A two-helix minibinder for the IIA subunit of a Paenibacillus sugar transporter

A histidine sits in the middle of a helical face on PTS lactose/cellobiose transporter subunit IIA from Paenibacillus, among a mix of polar and hydrophobic side chains. A 66-residue minibinder lays two helices across that face. Every structure and every change in binding described here is predicted, and none is measured.

Target sequence: MRENELEENELEENELVAVAMEIILHAGNARKLIDEAFQYAKSGDFTTPKIKMEEANAEIVEAHRAQTKLIQEEARGITHEPSLLFNHAQDTLMIVSSEMQTTKRLIEVLESLM

Starting binder: SAYLIRQIARLAYTVDYLEDYIDDHIDEVENGGGEAADAKAATIDEFRGDIAEAREVMAELLRRLQ

Modelled complex:
Amino acid sequence: MRENELEENELEENELVAVAMEIILHAGNARKLIDEAFQYAKSGDFTTPKIKMEEANAEIVEAHRAQTKLIQEEARGITHEPSLLFNHAQDTLMIVSSEMQTTKRLIEVLESLM
Amino acid sequence: SAYLIRQIARLAYTVDYLEDYIDDHIDEVENGGGEAADAKAATIDEFRGDIAEAREVMAELLRRLQ
């Protein structure tokens, strides 16, 4: 028996961690873009925010795709130990997604008043 | 089974997020023209695919709970 079994387990663990980190990074990128969009809207620029929010949406969607893929593996009966990192990634994604939706509405209201 | 129910809820949020995007931007496709409208239409088509995929995973999880 060689190290092949340990290497396979390590690769699977690294993929799980990599997906969780990918979700966190995409969510962080989106949050920064959302904040930038709002700052432009506050200054009276309503064209730049649309671009920034679309870029933020692309980041959030990539994170949702990564989440769906990982959950699909569990639906196929692959058992994963609970992961605090993955739970954190999912929480972060939901928080940032909600921040985007709220900020989008705030920008729309601000535009309607100006 | 509580864990699986939570994952179904997470995917339901994904679906809701993508549906909200489509609802908010569909008028730009229907009323707009040119390159920007075409790009938005392509994005919406991609998101419809993402919604379908998420719903298939939710259905599979529901079957495993029964």

The binder's first helix runs past the target's histidine, H64, while its second follows target V61, R65, I71 and A75. Replacements always refer to the binder. Each mutant is built on the current lead, initially the starting design, and compared with it.

1. What do Y13W and D20L do? Binder Y13 lies against target H64, M94 and S97 and hydrogen-bonds to the backbone of M94 and S98, while binder D20 hydrogen-bonds to target Q101. Prediction: the mutant is inferior by the score. The tryptophan keeps only M94, and the leucine grazes Q101. The larger ring may fit poorly, though both positions lose hydrogen bonds.

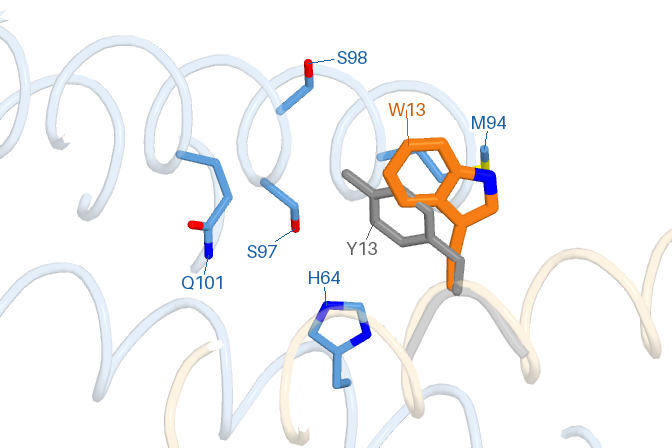
Y13W near target H64, M94 and S97, with the old side chain gray, the new one orange and target residues blue. Throughout, dashed lines are the polar contacts of just the one model drawn; some don't hold up in repeat predictions, and the text doesn't count them.

2. How about R10A with L11A? Binder R10 touches target Q90 and M94 and forms a salt bridge with D91; binder L11 rests on target T68 and I71. Prediction: the score is essentially unchanged, and the starting design stays. Both alanines make little or no contact. Binder R6 gains hydrogen bonds to target N87, which may offset the loss.

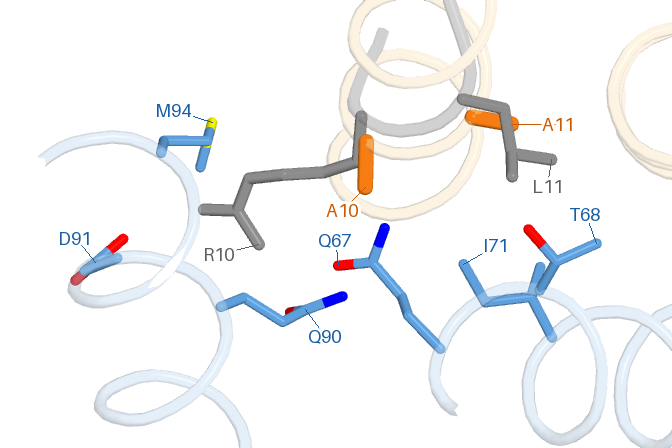
R10A and L11A with target T68, I71, Q90, D91 and M94.

3. What follows from L11F and Y21F? Binder L11 sits on target T68 and I71, and binder Y21 lies along target E54 and N57, hydrogen-bonding to E54. Prediction: by the score, this pair is far inferior. The binder cannot be placed reliably, so crowding at 11 and the missing hydroxyl at 21 are only possible explanations.

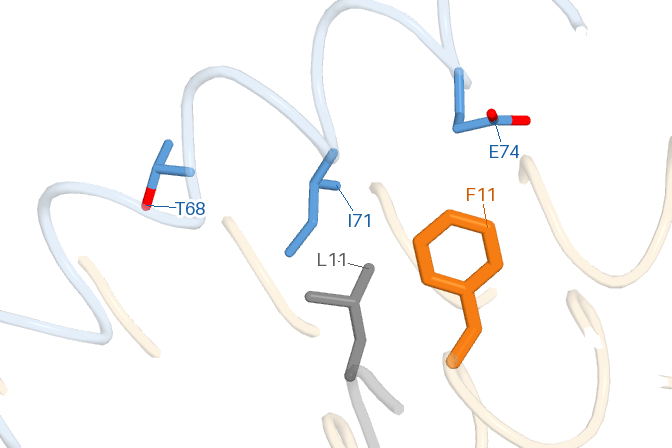
L11F with target T68, I71 and E74.

4. Do Y17L and E53Q make a difference? Binder Y17 hydrogen-bonds to target N57 and touches I60, S97 and Q101; binder E53 meets target T68. Prediction: the mutant scores level with the current lead and is not kept. The leucine settles against target H64 and Q101, and the glutamine adds a hydrogen bond to target Q72. Gains and losses may cancel.

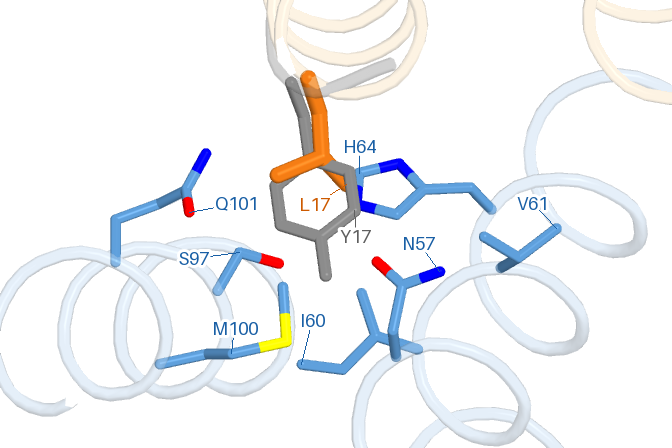
Y17L with target N57, I60, H64, S97 and Q101.

5. What comes of T14F and D20T? Binder T14 touches target H64 and hydrogen-bonds to it and to Q67, while binder D20 bonds to target Q101. Prediction: the mutant is superior by the score and becomes the current lead. The phenylalanine lies against H64, and the threonine only brushes Q101. An aromatic face beside the histidine plausibly outweighs the lost hydrogen bonds, although the two replacements are not tested apart.

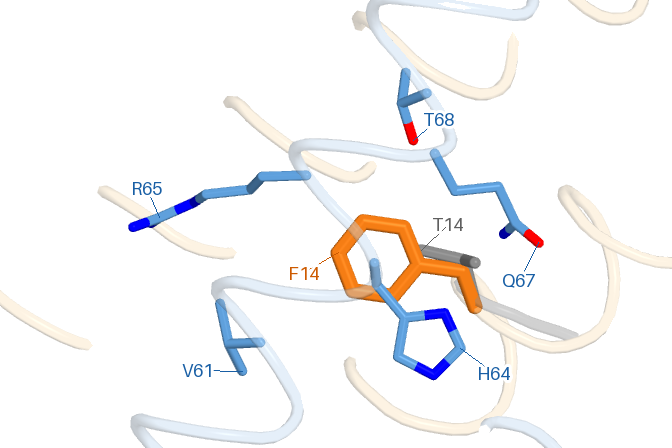
T14F with target V61, H64, Q67 and T68.

6. How do R10W and E60Y fare? Binder R10 touches target Q90 and M94 and pairs with D91; binder E60 rests on target A75. Prediction: the result is far inferior by the score. The tryptophan hydrogen-bonds to Q90 and the tyrosine to the A75 backbone, but the salt bridge goes and binder Y17 leaves target S97 and Q101. The added bulk may unsettle the fit farther along.

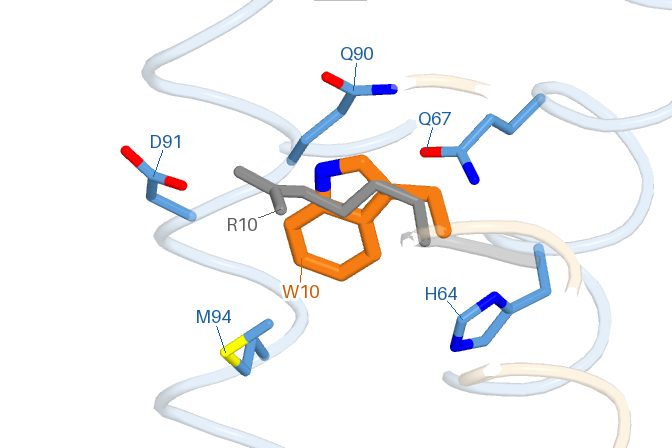
R10W with target Q90, D91 and M94.

7. And R6I with L61F? Binder R6 is in faint contact with target N87, and binder L61 leans on target A75. Prediction: the score marks the mutant as far inferior. The isoleucine is out of contact, while the phenylalanine spreads over target I71, E74 and A75. Those extra contacts do not explain the drop; losing a positive charge near target D91 might contribute.

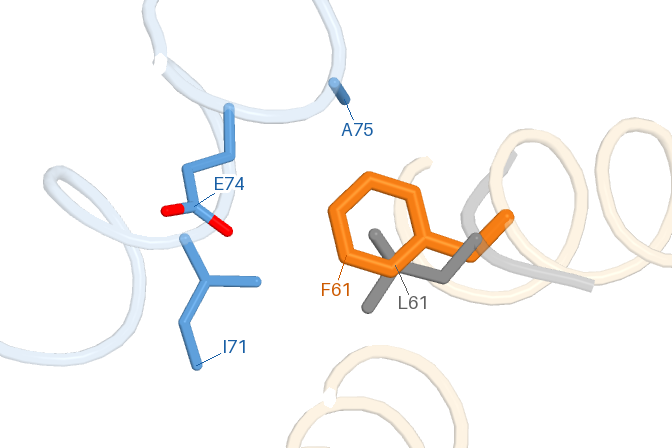
L61F with target I71, E74 and A75.

8. What is the effect of R6Y and F47Q? Binder R6 skims target N87, and binder F47 covers target V61. Prediction: this mutant is inferior by the score. The tyrosine hydrogen-bonds to target D91, but the glutamine hardly reaches target N57 or V61. Taking the ring off a hydrophobic valine is a likely cost, as is losing the arginine.

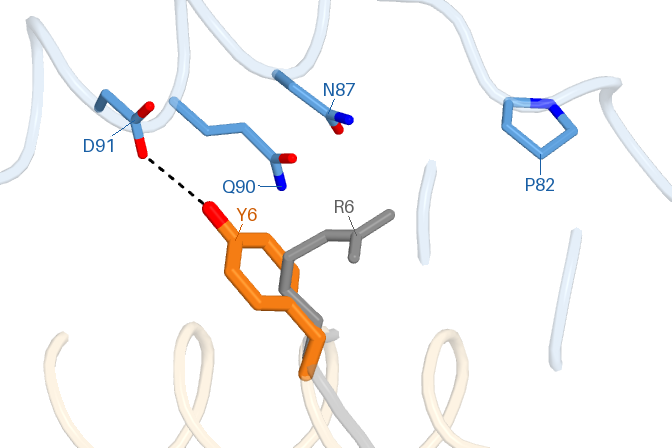
R6Y with target N87, Q90 and D91.

9. Where do Y3L and Y13W lead? Binder Y3 lies on target E74; binder Y13 touches target H64, M94 and S97 and bonds to the S98 backbone. Prediction: to a mutant that is far inferior by the score. The leucine loses the target, and the tryptophan holds only M94 and S97. Both Y13W mutants decline, which hints at an oversized ring, though each has a second replacement.

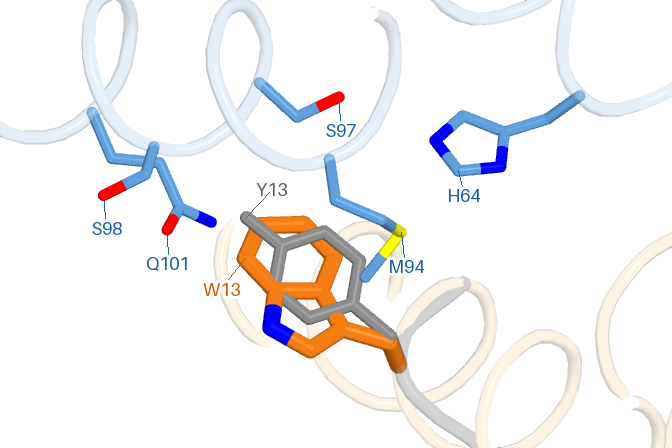
Y13W with target H64, M94, S97 and S98.

10. What happens with F14V and L18V? Binder F14 lies against target H64, and binder L18 just reaches target V61. Prediction: by the score, the mutant is far inferior, and no dependable arrangement of the complex emerges. Two shorter side chains may leave a gap at the centre, and valine also favors helices less than either original residue.

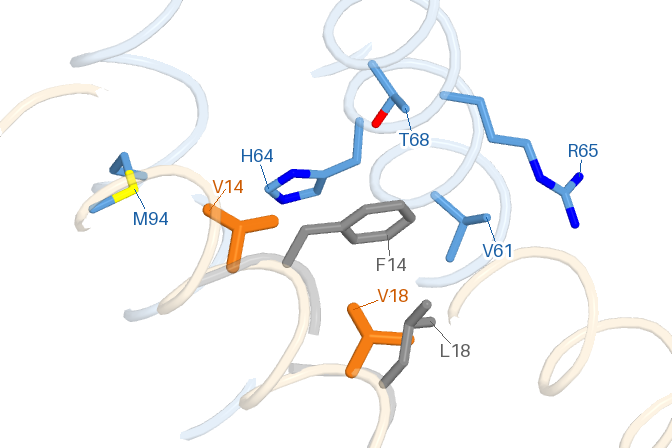
F14V and L18V laid onto the earlier design's pose, with target V61, H64 and T68.

11. How does the binder respond to Y3E and R10E? Binder Y3 touches target E74, and binder R10 pairs with target D91 beside Q90 and M94. Prediction: it is far inferior by the score. Binder E3 makes no lasting contact, and E10 lies against target Q67 and Q90. Since alanine at 10 is tolerated in mutant 2, repulsion from the target's two acids is a likelier reason than the lost salt bridge alone.

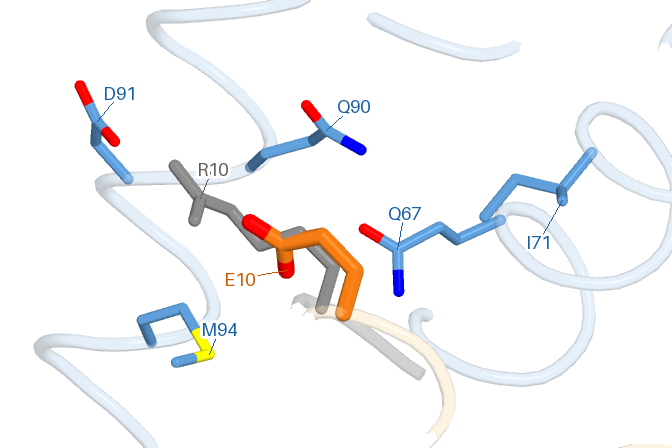
R10E with target Q67, Q90, D91 and M94.

12. What about Y13H and V57T? Binder Y13 spans target H64, M94, S97 and S98, and binder V57 sits on target I71 and Q72. Prediction: the score shows no real change, so the current lead stands. The new histidine touches only M94, but the threonine keeps both neighbors and hydrogen-bonds to Q72, as binder E53 now does too. These bonds may compensate for the smaller ring.

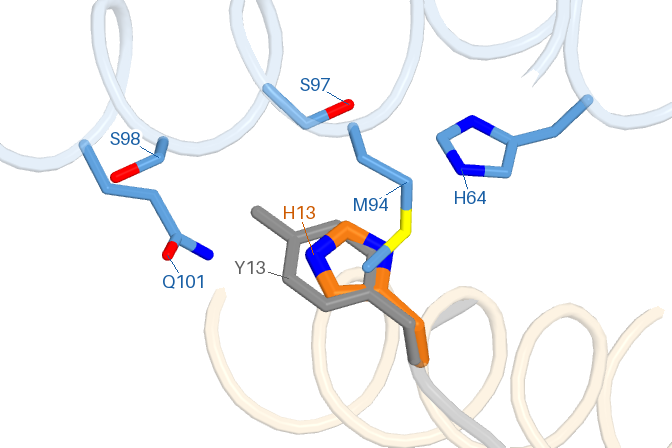
Y13H with target H64, M94, S97 and S98.

13. Do Q7M and Y13Q shift anything? Binder Q7 touches target I71 and hydrogen-bonds to Q90, while binder Y13 reaches from target H64 to S98. Prediction: the pair is inferior by the score. The methionine keeps I71 without the hydrogen bond, and the new glutamine keeps only M94. Position 13 gives up the same contacts as in mutant 12, here apparently with nothing in return.

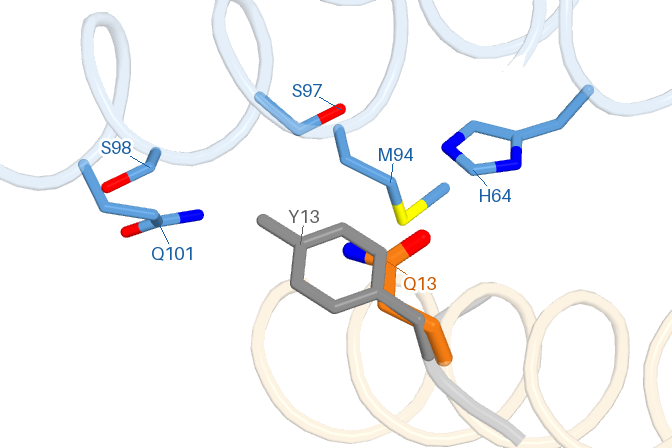
Y13Q with target H64, M94, S97 and S98.

14. What results from Y13H and F14E? Binder Y13 and F14 both touch target H64, and Y13 also meets M94, S97 and S98. Prediction: the mutant is far inferior by the score, and its position on the target is uncertain. Because Y13H is tolerated in mutant 12, suspicion falls mainly on the glutamate, which would be costly to bury.

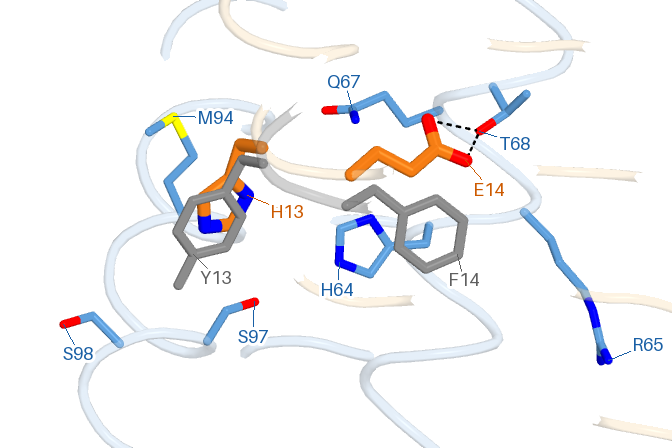
Y13H and F14E with target H64, Q67, M94 and S97.

15. How do T20D and F47Y turn out? Binder T20 brushes target Q101, and binder F47 covers target V61. Prediction: superior by the score, this mutant takes over as the current lead. The restored aspartate has no stable partner, while the tyrosine stays on V61 and hydrogen-bonds to target N57. Adding a polar bond without giving up the ring is the likelier source of the gain.

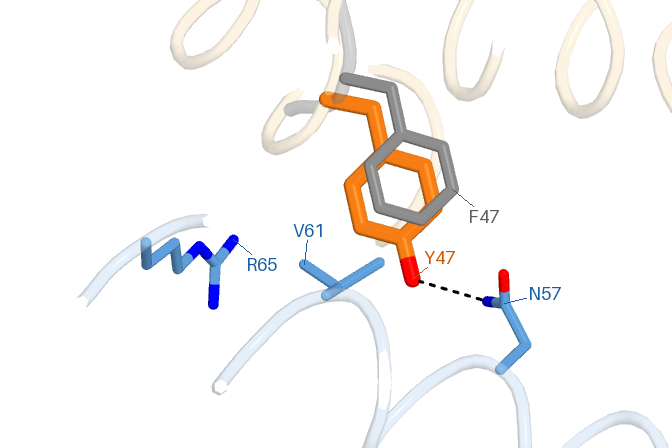
F47Y with target N57, V61 and R65.

16. What do Y3N and Y21Q bring? Binder Y3 rests on target E74; binder Y21 lies along target E54 and N57 and hydrogen-bonds to E54. Prediction: the score rates the mutant inferior. The asparagine scarcely meets E74, and the glutamine keeps only N57. Binder E28 also ends up near target E54, so repulsion may add to the loss of two rings.

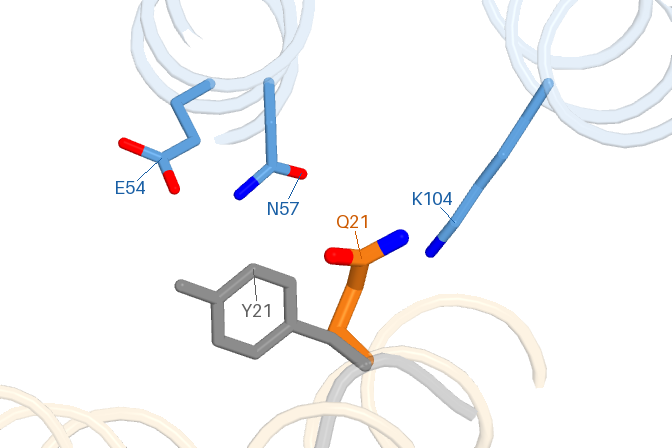
Y21Q with target E54, N57 and K104.

17. Do D27A and A54T matter? Neither binder D27 nor binder A54 is in regular contact with the target. Prediction: the mutant is on a par with the current lead by the score and is set aside. The new alanine stays clear, the threonine grazes target T68, and binder L61 gains target I71. These are small changes at the interface.

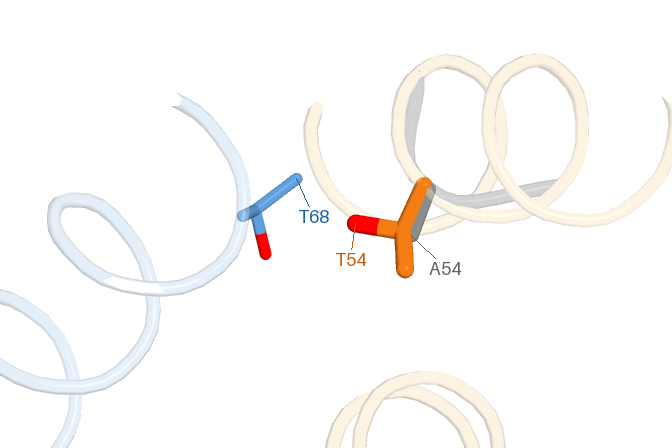
A54T with target T68.

18. What is the outcome of F14K and Y21F? Binder F14 lies against target H64, and binder Y21 touches target N57 and hydrogen-bonds to E54. Prediction: the combination is far inferior by the score. The lysine keeps H64 and bonds to target T68, but the new phenylalanine holds only N57. A partly buried charge and the lost E54 bond could each be responsible.

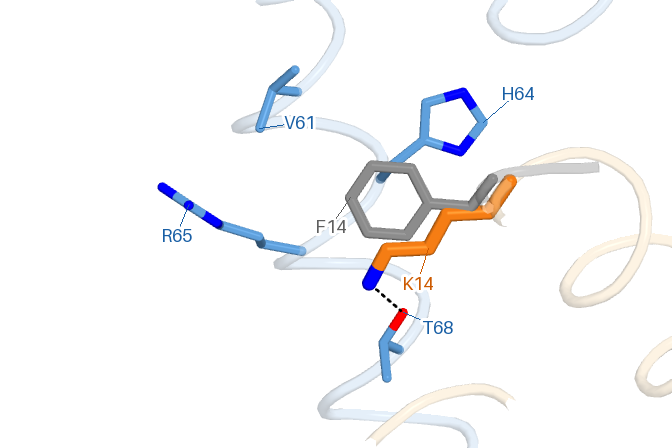
F14K with target V61, H64, R65 and T68.

19. What do A9R and A54T produce? Neither binder alanine makes sustained contact with the target. Prediction: the mutant is superior by the score and becomes the current lead. The arginine stays off the target and the threonine grazes target T68, while binder R6 gains a salt bridge with target D91 and binder L61 reaches target I71. A54T gives no gain alongside D27A in mutant 17, so R9 may help indirectly, perhaps through charge or helix stability.

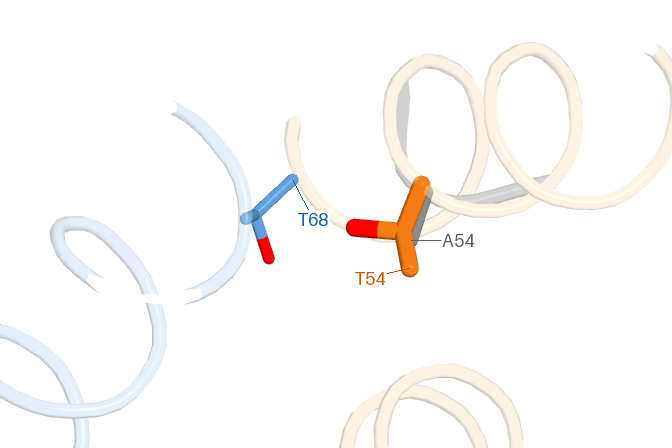
A54T with target T68.

The best design overall is mutant 19, which carries A9R, T14F, F47Y and A54T, with position 20 back at aspartate. It is far superior to the start by the score, and its interface is predicted with confidence.

Final binder: SAYLIRQIRRLAYFVDYLEDYIDDHIDEVENGGGEAADAKAATIDEYRGDIAETREVMAELLRRLQ

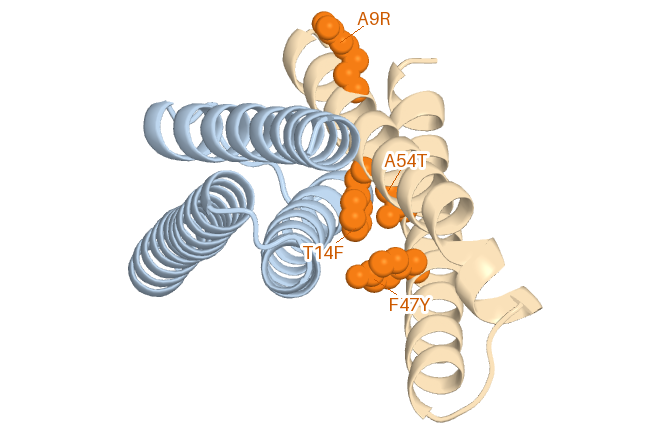
The whole final complex, with the target pale blue, the binder pale orange and the side chains that differ from the start as orange spheres.

So what does this target want? With every replacement tested in a pair, single positions remain inferences, but the predictions favor an aromatic core. Binder F14 covers target V61 and H64, and Y13 lies beside it on H64, M94 and S97. Tyrosines suit the places where hydrophobic and polar groups meet: binder Y47 covers target V61 and bonds to N57, Y21 bonds to target E54, and Y3 rests on target E74.

Around that core, the predictions favor complementary charge, with binder R6 and R10 at target D91, binder K40 at target E54, binder D24 at target K104, and binder E46 and D50 at target R65, although the last three pairings are untested. Modest hydrophobic side chains at binder 11, 57 and 61 surround target I71. Binder positions 10, 11, 17 and 57 each accept a smaller or more polar residue in one pairing.

The predictions argue against valine or a charge at binder 14, acids at 3 and 10, and removing R6 or the hydroxyl of Y21. They also discourage extra bulk at binder 10, 11, 13, 60 and 61, even where the larger side chain makes more contacts.